Engineer: The target is a DUF7344 domain-containing protein from Haladaptatus: MAQHQRPSLPLSEACQILSSHYRRQLLCYLQTKDADVANLDELVTHIHKKSKRETTPEQVRILLIHTHIPKLADYGVIEFDRRNKDIRYRDGTKLEDFLELLPAHTHST

The starting design is a 68-residue minibinder: SIDAFFAEAKKIAEEGIEKLPKKLQRDFKRRLSSIYNKFKRAREKDKKKVLGQLLDLIDEVNEELEKQ

The predicted pose of the binder on its target:
């Protein structure tokens, strides 16, 4: 307890990260994985399935690769292994605390 | 706290709406005001749902900004 450090992710950054439906779905999915790691292909499938939008899996992939994954990596929330196409959640950002403030079942309908 | 999260998200929504073309701002401002009123009246157990609605509004604003 005495050595517990608050993550450096300020509230404004958490709000920006969690404002995107795609980013919320990506982060929630990672939390269901045993090692907080997911491959890009499974993320595209999961997010497309959860989306009610008129998007194709290819369009979801483009948005993830070019917008959402880079933004999350820039905030230090995830790491992206481009070689294996694996996305890993970074511990210690306190973002999971903010995710608990959102309904688990209603993000994307 | 959820109240602090909502206040910050509302600020983000306001800033994003102001960047939109004027013809789109009025509808988004009306929707934001409606969400804010729901949050003020919400029971504690319902605040998470209303916060989710605010985040979805921000998502829509950002999508419109990307069309610019």
């Amino acid at each position: 307890m005495a050595q517990h450090q608050r993550p450096s992710l300020p509230l404004s950054e958490a709000c920006q990260i969690l404002s995107s439906h795609y980013r919320r779905q990506l982060l929630c999915y990672l939390q269901t994985k045993d090692a907080d790691v997911a491959n890009l292909d499974e993320l595209v499938t999961h997010i497309h399935k959860k989306s009610k939008r008129e998007t194709t899996p290819e369009q979801v992939r483009i948005l993830l690769i070019h917008t959402h994954i880079p933004k999350l990596a820039d905030y230090g929330v995830i790491e992206f292994d481009r070689r294996n196409k694996d996305i890993r959640y970074r511990d210690g950002t306190k973002l999971e605390d903010f995710l608990e403030l959102l309904p688990a079942h209603t993000h994307s309908t | 706290s959820i109240d602090a999260f909502f206040a910050e998200a509302k600020k983000i929504a306001e800033e994003g709406i102001e960047k939109l073309p004027k013809k789109l701002q009025r509808d988004f401002k009306r929707r934001l005001s409606s969400i804010y009123n729901k949050f003020k009246r919400a029971r504690e157990k319902d605040k998470k749902k209303v916060l989710g609605q605010l985040l979805d509004l921000i998502d829509e604003v950002n999508e419109e900004l990307e069309k610019q």

Where do they meet?

Analyst: At a mostly helical site. Binder helix 1 lies against target L11, C15 and L18, while helix 3 reaches target L101, L102, S19, R24 and R53. All structures and binding outcomes here are computed, not measured.

Engineer: Binder E8 rests on target L11, S12 and C15, and A9 grazes C15. Is E8M+A9R predicted to be the better binder?

Analyst: No, predicted far worse. No reliable pose emerges, so contacts cannot explain why.

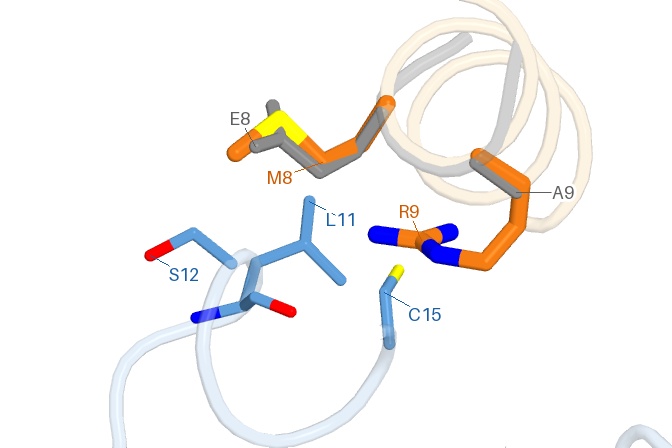
E8M+A9R overlaid on the earlier pose, with old side chains gray, new ones orange, and target L11, S12 and C15 blue. These views use one predicted model apiece and draw its polar contacts as dashes; a bond that most other predictions lack is treated as absent in the text.

Engineer: Binder D59 touches target S20, hydrogen-bonds to the H21 backbone and forms a salt bridge with R53. Could D59Y weaken the interaction?

Analyst: Yes, a large weakening is predicted. Tyrosine lies against target S19 and S20, and binder L55 leaves target R24. Losing the salt bridge and hydrogen bond probably matters.

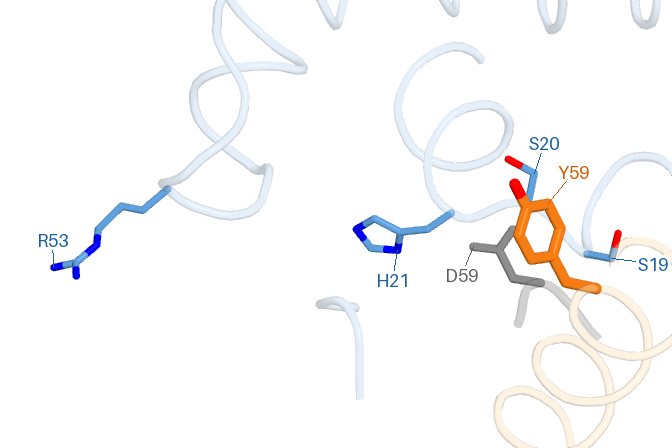
D59Y beside target S19, S20, H21 and R53.

Engineer: Binder D56 forms a salt bridge with target R24. Would D56K outcompete the starting design?

Analyst: Yes, it is predicted to, making it the best design so far. Lysine holds no steady contact, but binder D59 gains target H21 and a salt bridge with R24. Binder I12 gains target S19, while L55 loses L18 and S19. Removing one acid may free the arginine for a better-placed partner.

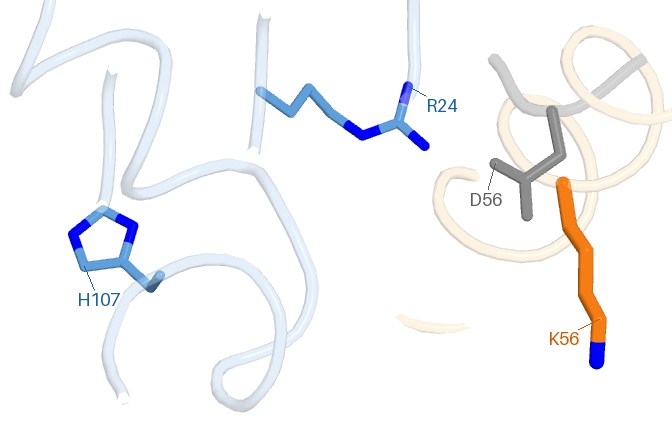
D56K with target R24 and H107.

Engineer: Binder F5 nestles among target L11, C15, L18, F98, L101 and L102; I12 meets C15, Q16 and S19; L55 meets L102. Should F5H+I12T+L55V bind worse than the best design so far?

Analyst: Yes, far worse by prediction, with no dependable pose. Each change removes nonpolar surface, a plausible cause, though none is isolated.

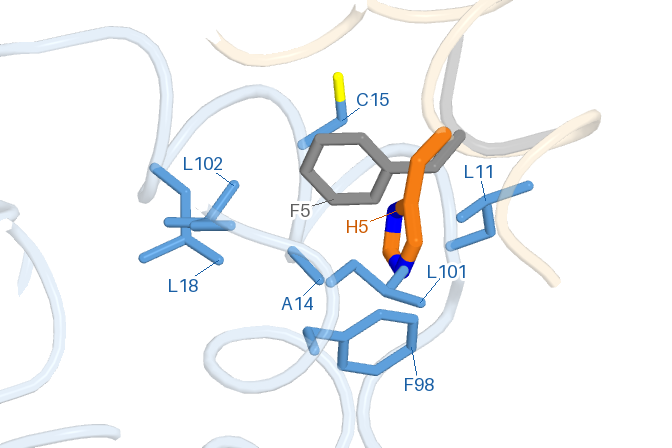
F5H overlaid on the earlier pose, among target L11, L18, F98 and L101.

Engineer: Binder F5 and I12 have those same partners, and L51 touches target L101 and L102. Is F5Y+I12R+L51K an improvement or a regression?

Analyst: A large predicted regression. Its placement is uncertain, but a hydroxyl and two charges probably suit this largely nonpolar surface poorly.

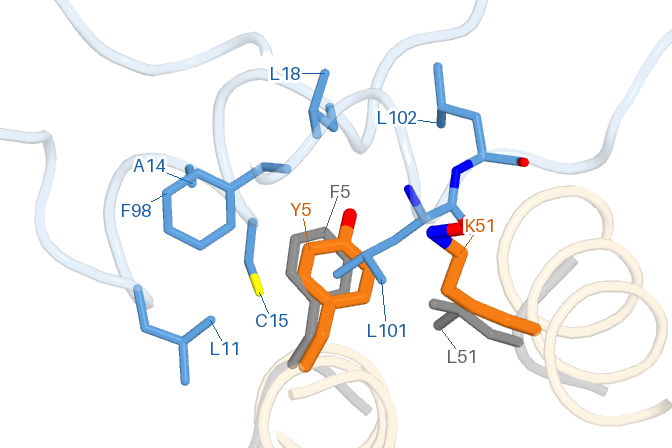
F5Y+L51K near target L18, F98, L101 and L102.

Engineer: Binder K48 hydrogen-bonds to the target E100 backbone and lies along L101, L102 and P103; L55 touches L102, and I58 touches S19. Is binding preserved, improved or reduced following K48L+L55Y+I58A?

Analyst: Sharply reduced, in the prediction. L48 keeps only target L101, Y55 stays on L102, and A58 loses steady contact. Binder D59 also leaves target H21. The missing backbone hydrogen bonds may contribute.

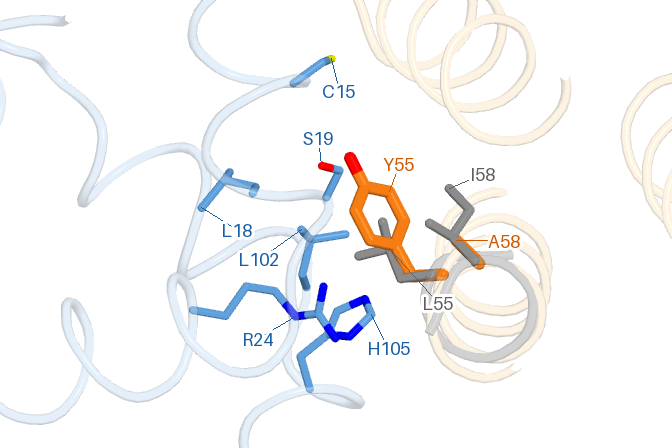
L55Y+I58A near target S19, R24 and L102.

Engineer: Binder I12 sits against target C15, Q16 and S19, while E44 has no steady partner. Is I12V+E44Q predicted to be the better binder?

Analyst: No, predicted comparable, so it is not kept. Valine only brushes those residues and Q44 stays free, suggesting close packing at position 12 is dispensable.

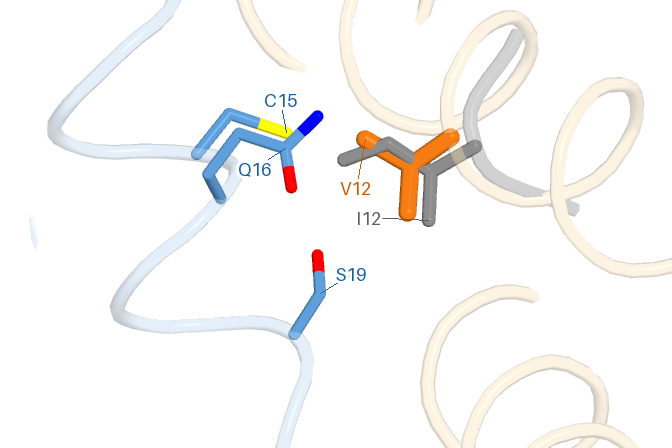
I12V beside target C15, Q16 and S19.

Engineer: Binder E8 contacts target L11, S12 and C15, and L55 contacts L102. Could E8L+L55H weaken the interaction?

Analyst: Yes, it is expected to weaken it greatly. Without a credible pose, contacts offer no explanation, and either change could be responsible.

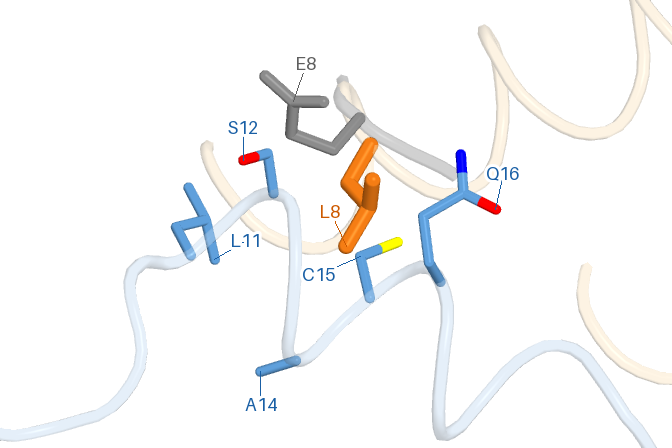
E8L overlaid on the earlier pose, near target L11, S12 and C15.

Engineer: Returning to binder I12, against target C15, Q16 and S19, would I12L outcompete the best design so far?

Analyst: Plausibly not; they are modelled as evenly matched, and isoleucine stays. Leucine keeps target C15 and Q16, while binder K48 loses target P103. Position 12 seems to accept various aliphatic shapes.

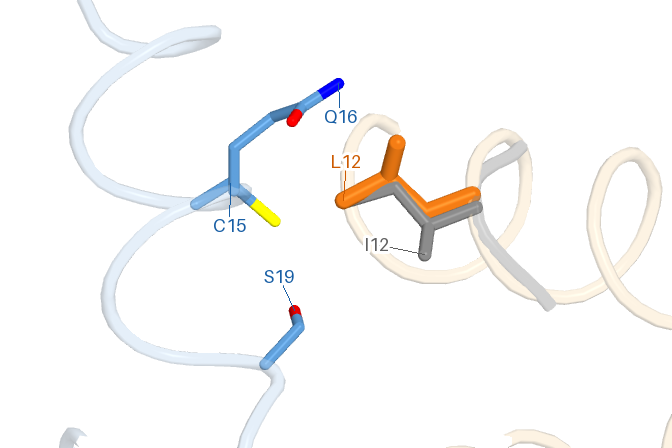
I12L beside target C15, Q16 and S19.

Engineer: Binder I2 skims target L101, L55 meets L102, and E63 leans on R53. Should I2F+L55D+E63D bind worse?

Analyst: Yes, the prediction is far worse, with no settled pose. Placing aspartate against a target leucine may be costly, but the other changes could contribute.

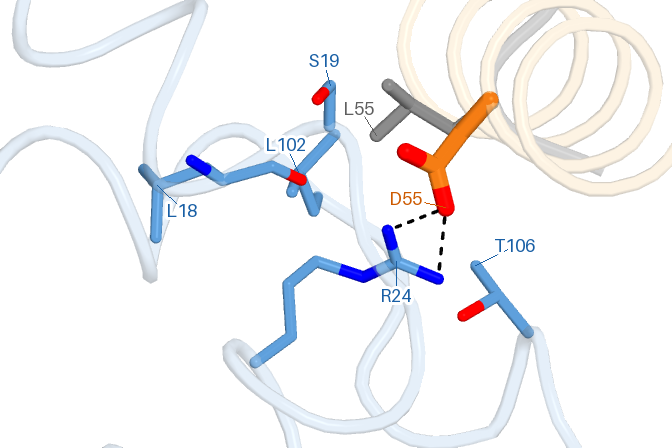
L55D near target L18, R24 and L102.

Engineer: Binder A9 grazes target C15, and Y36, in helix 2, has no lasting target contact. Is A9M+Y36H an improvement or a regression?

Analyst: A predicted improvement, and both changes carry forward. M9 reaches target C15, L18 and S19, while H36 remains unengaged. Binder L51 and L55 lose target L102, and D59 loses its backbone hydrogen bond. Methionine's long, flexible, nonpolar side chain may outweigh those losses, though it is not tested alone.

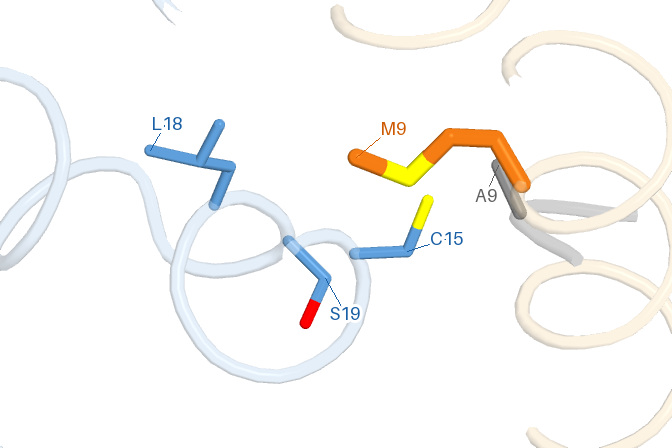
A9M beside target C15, L18 and S19.

Engineer: Binder L51 now touches target L101, while D59 touches H21 and pairs with R24. Is binding preserved, improved or reduced following L51P+D59E?

Analyst: Predicted binding is greatly reduced. E59 keeps the salt bridge, but P51 has no steady partner. Binder M9 loses target L18 and S19, and I12 loses S19, although L55 regains L102. Proline may distort helix 3, or the longer acid may shift the binder.

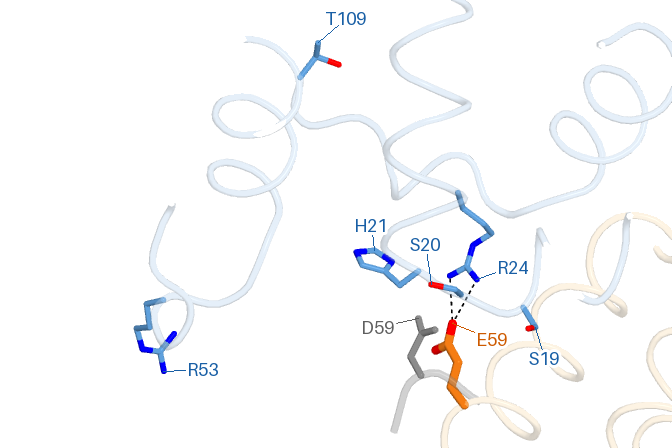
D59E near target H21, R24 and R53.

Engineer: Binder A4 brushes target L11, while G16 and K49 lack steady contacts. Is A4P+G16K+K49A predicted to be the better binder?

Analyst: Yes, predicted better, and this candidate becomes the best design so far. P4 only brushes target L11, K16 grazes S19, and A49 stays free; binder I12 loses target S19. These contacts do not explain the gain. Replacing glycine might steady helix 1, and proline is often tolerated near a helix's start.

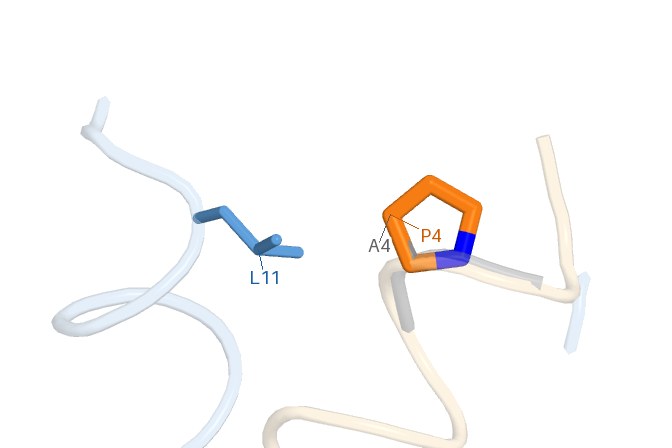
A4P beside target L11.

Engineer: Binder N62 hydrogen-bonds to the target S19 backbone. Could N62R weaken the interaction?

Analyst: Unlikely; predicted binding stays similar, and asparagine remains. Arginine keeps that bond, adds another to target S19 and touches S20, but approaches the positive R23. Binder E63 trades target R53 for a salt bridge with K52, and K48 loses L102 and P103. Gains and losses may cancel.

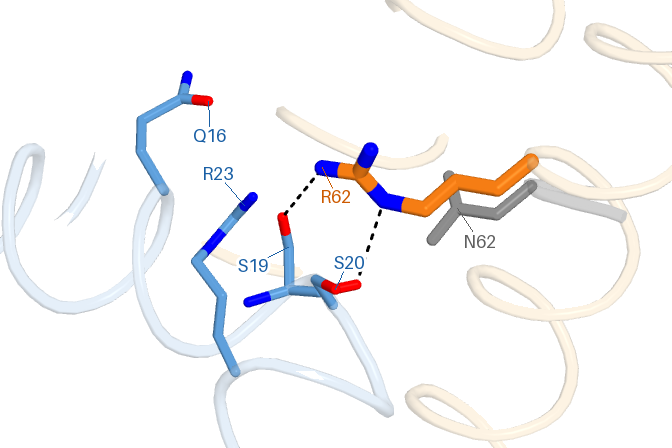
N62R near target S19, S20 and R23.

Engineer: Binder K16 grazes target S19, and E63 rests on R53. Would K16R+E63N outcompete the best design so far?

Analyst: Plausibly not; the predictions are about level, so neither change is kept. R16 hydrogen-bonds to target Q16 and S19, and N63 to R53. Repulsion between binder R16 and target R23 may offset those bonds.

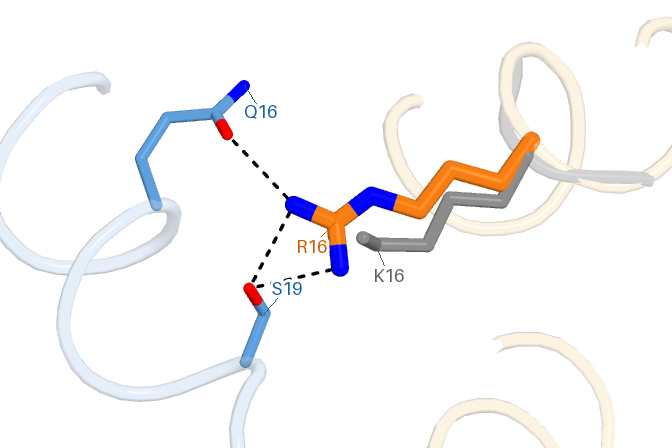
K16R beside target Q16 and S19.

Engineer: Binder E8 meets target L11, S12 and C15, and M9 covers C15, L18 and S19. Should E8Q+M9N bind worse?

Analyst: Yes, it is expected to. Q8 keeps the same partners, but N9 reaches only target C15. The shorter, polar asparagine is the likelier cause, though losing the charge at position 8 could matter.

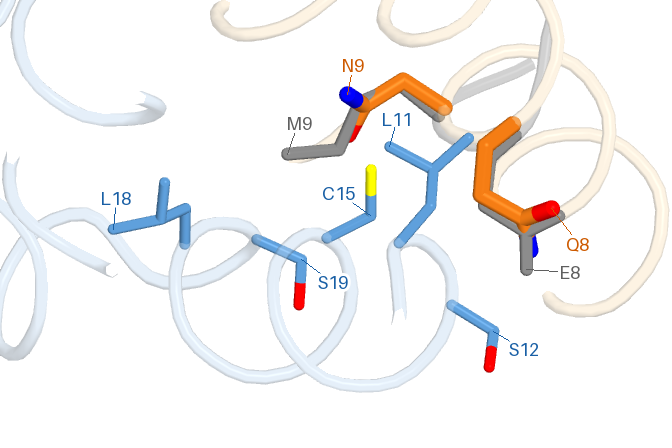
E8Q+M9N near target L11, S12, C15, L18 and S19.

Engineer: Binder F5 occupies the nonpolar patch around target L18 and F98, D59 engages H21 and R24, and E63 touches R53. Is F5Y+D59L+E63Q an improvement or a regression?

Analyst: A large predicted regression, in a different pose. Y5 loses steady contact, L59 moves onto target C15, L18, S19 and L102, and Q63 hydrogen-bonds to the S19 backbone. A more polar ring and the missing salt bridge may together undo the earlier arrangement.

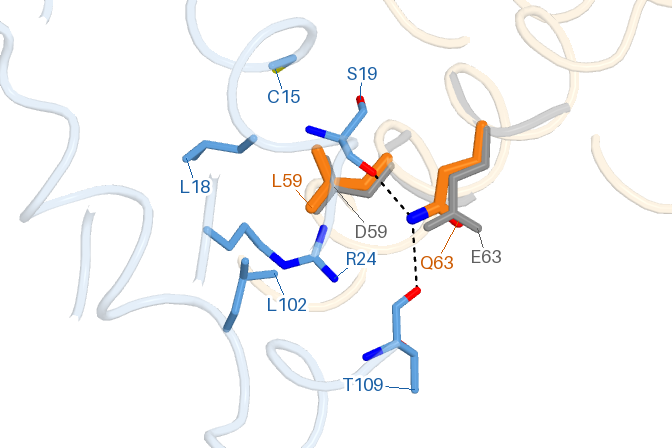
D59L+E63Q near target C15, L18, S19 and L102, with the old binder overlaid on the new pose.

Engineer: Which design comes out best overall?

Analyst: The one carrying A4P+A9M+G16K+Y36H+K49A+D56K, with a confidently modelled interface and far better predicted binding than the start: SIDPFFAEMKKIAEEKIEKLPKKLQRDFKRRLSSIHNKFKRAREKDKKAVLGQLLKLIDEVNEELEKQ

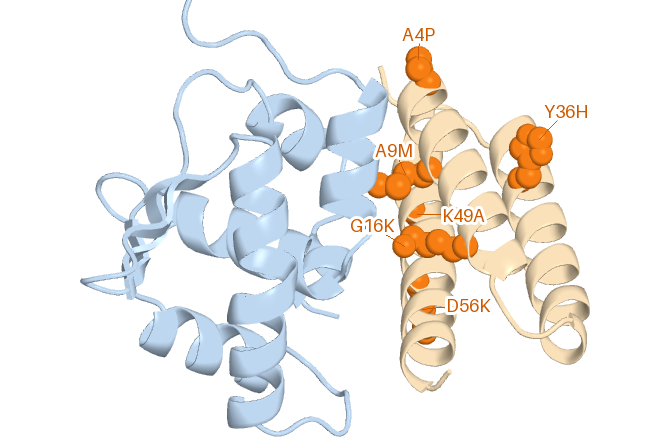
The final complex, with the target pale blue, the binder pale orange and changed side chains as orange spheres.

Engineer: What does this target want from a binder?

Analyst: The predictions favor nonpolar side chains on binder helix 1: phenylalanine at 5 in the target's leucine-rich patch, methionine at 9 across target C15, L18 and S19, and isoleucine, leucine or valine at 12, with E8 alongside.

On helix 3, they favor K48 and N62 bonding to the target backbone, aliphatic L55 and I58, and aspartate at 59 paired with target R24, with lysine rather than a competing acid at 56. Binder E63 lies against target R53.

They disfavor tyrosine at 59 and, judging only from combined changes, polar replacements at 5, 9 and 55 or proline within helix 3. Arginines near target R23 add hydrogen bonds without improving predicted binding.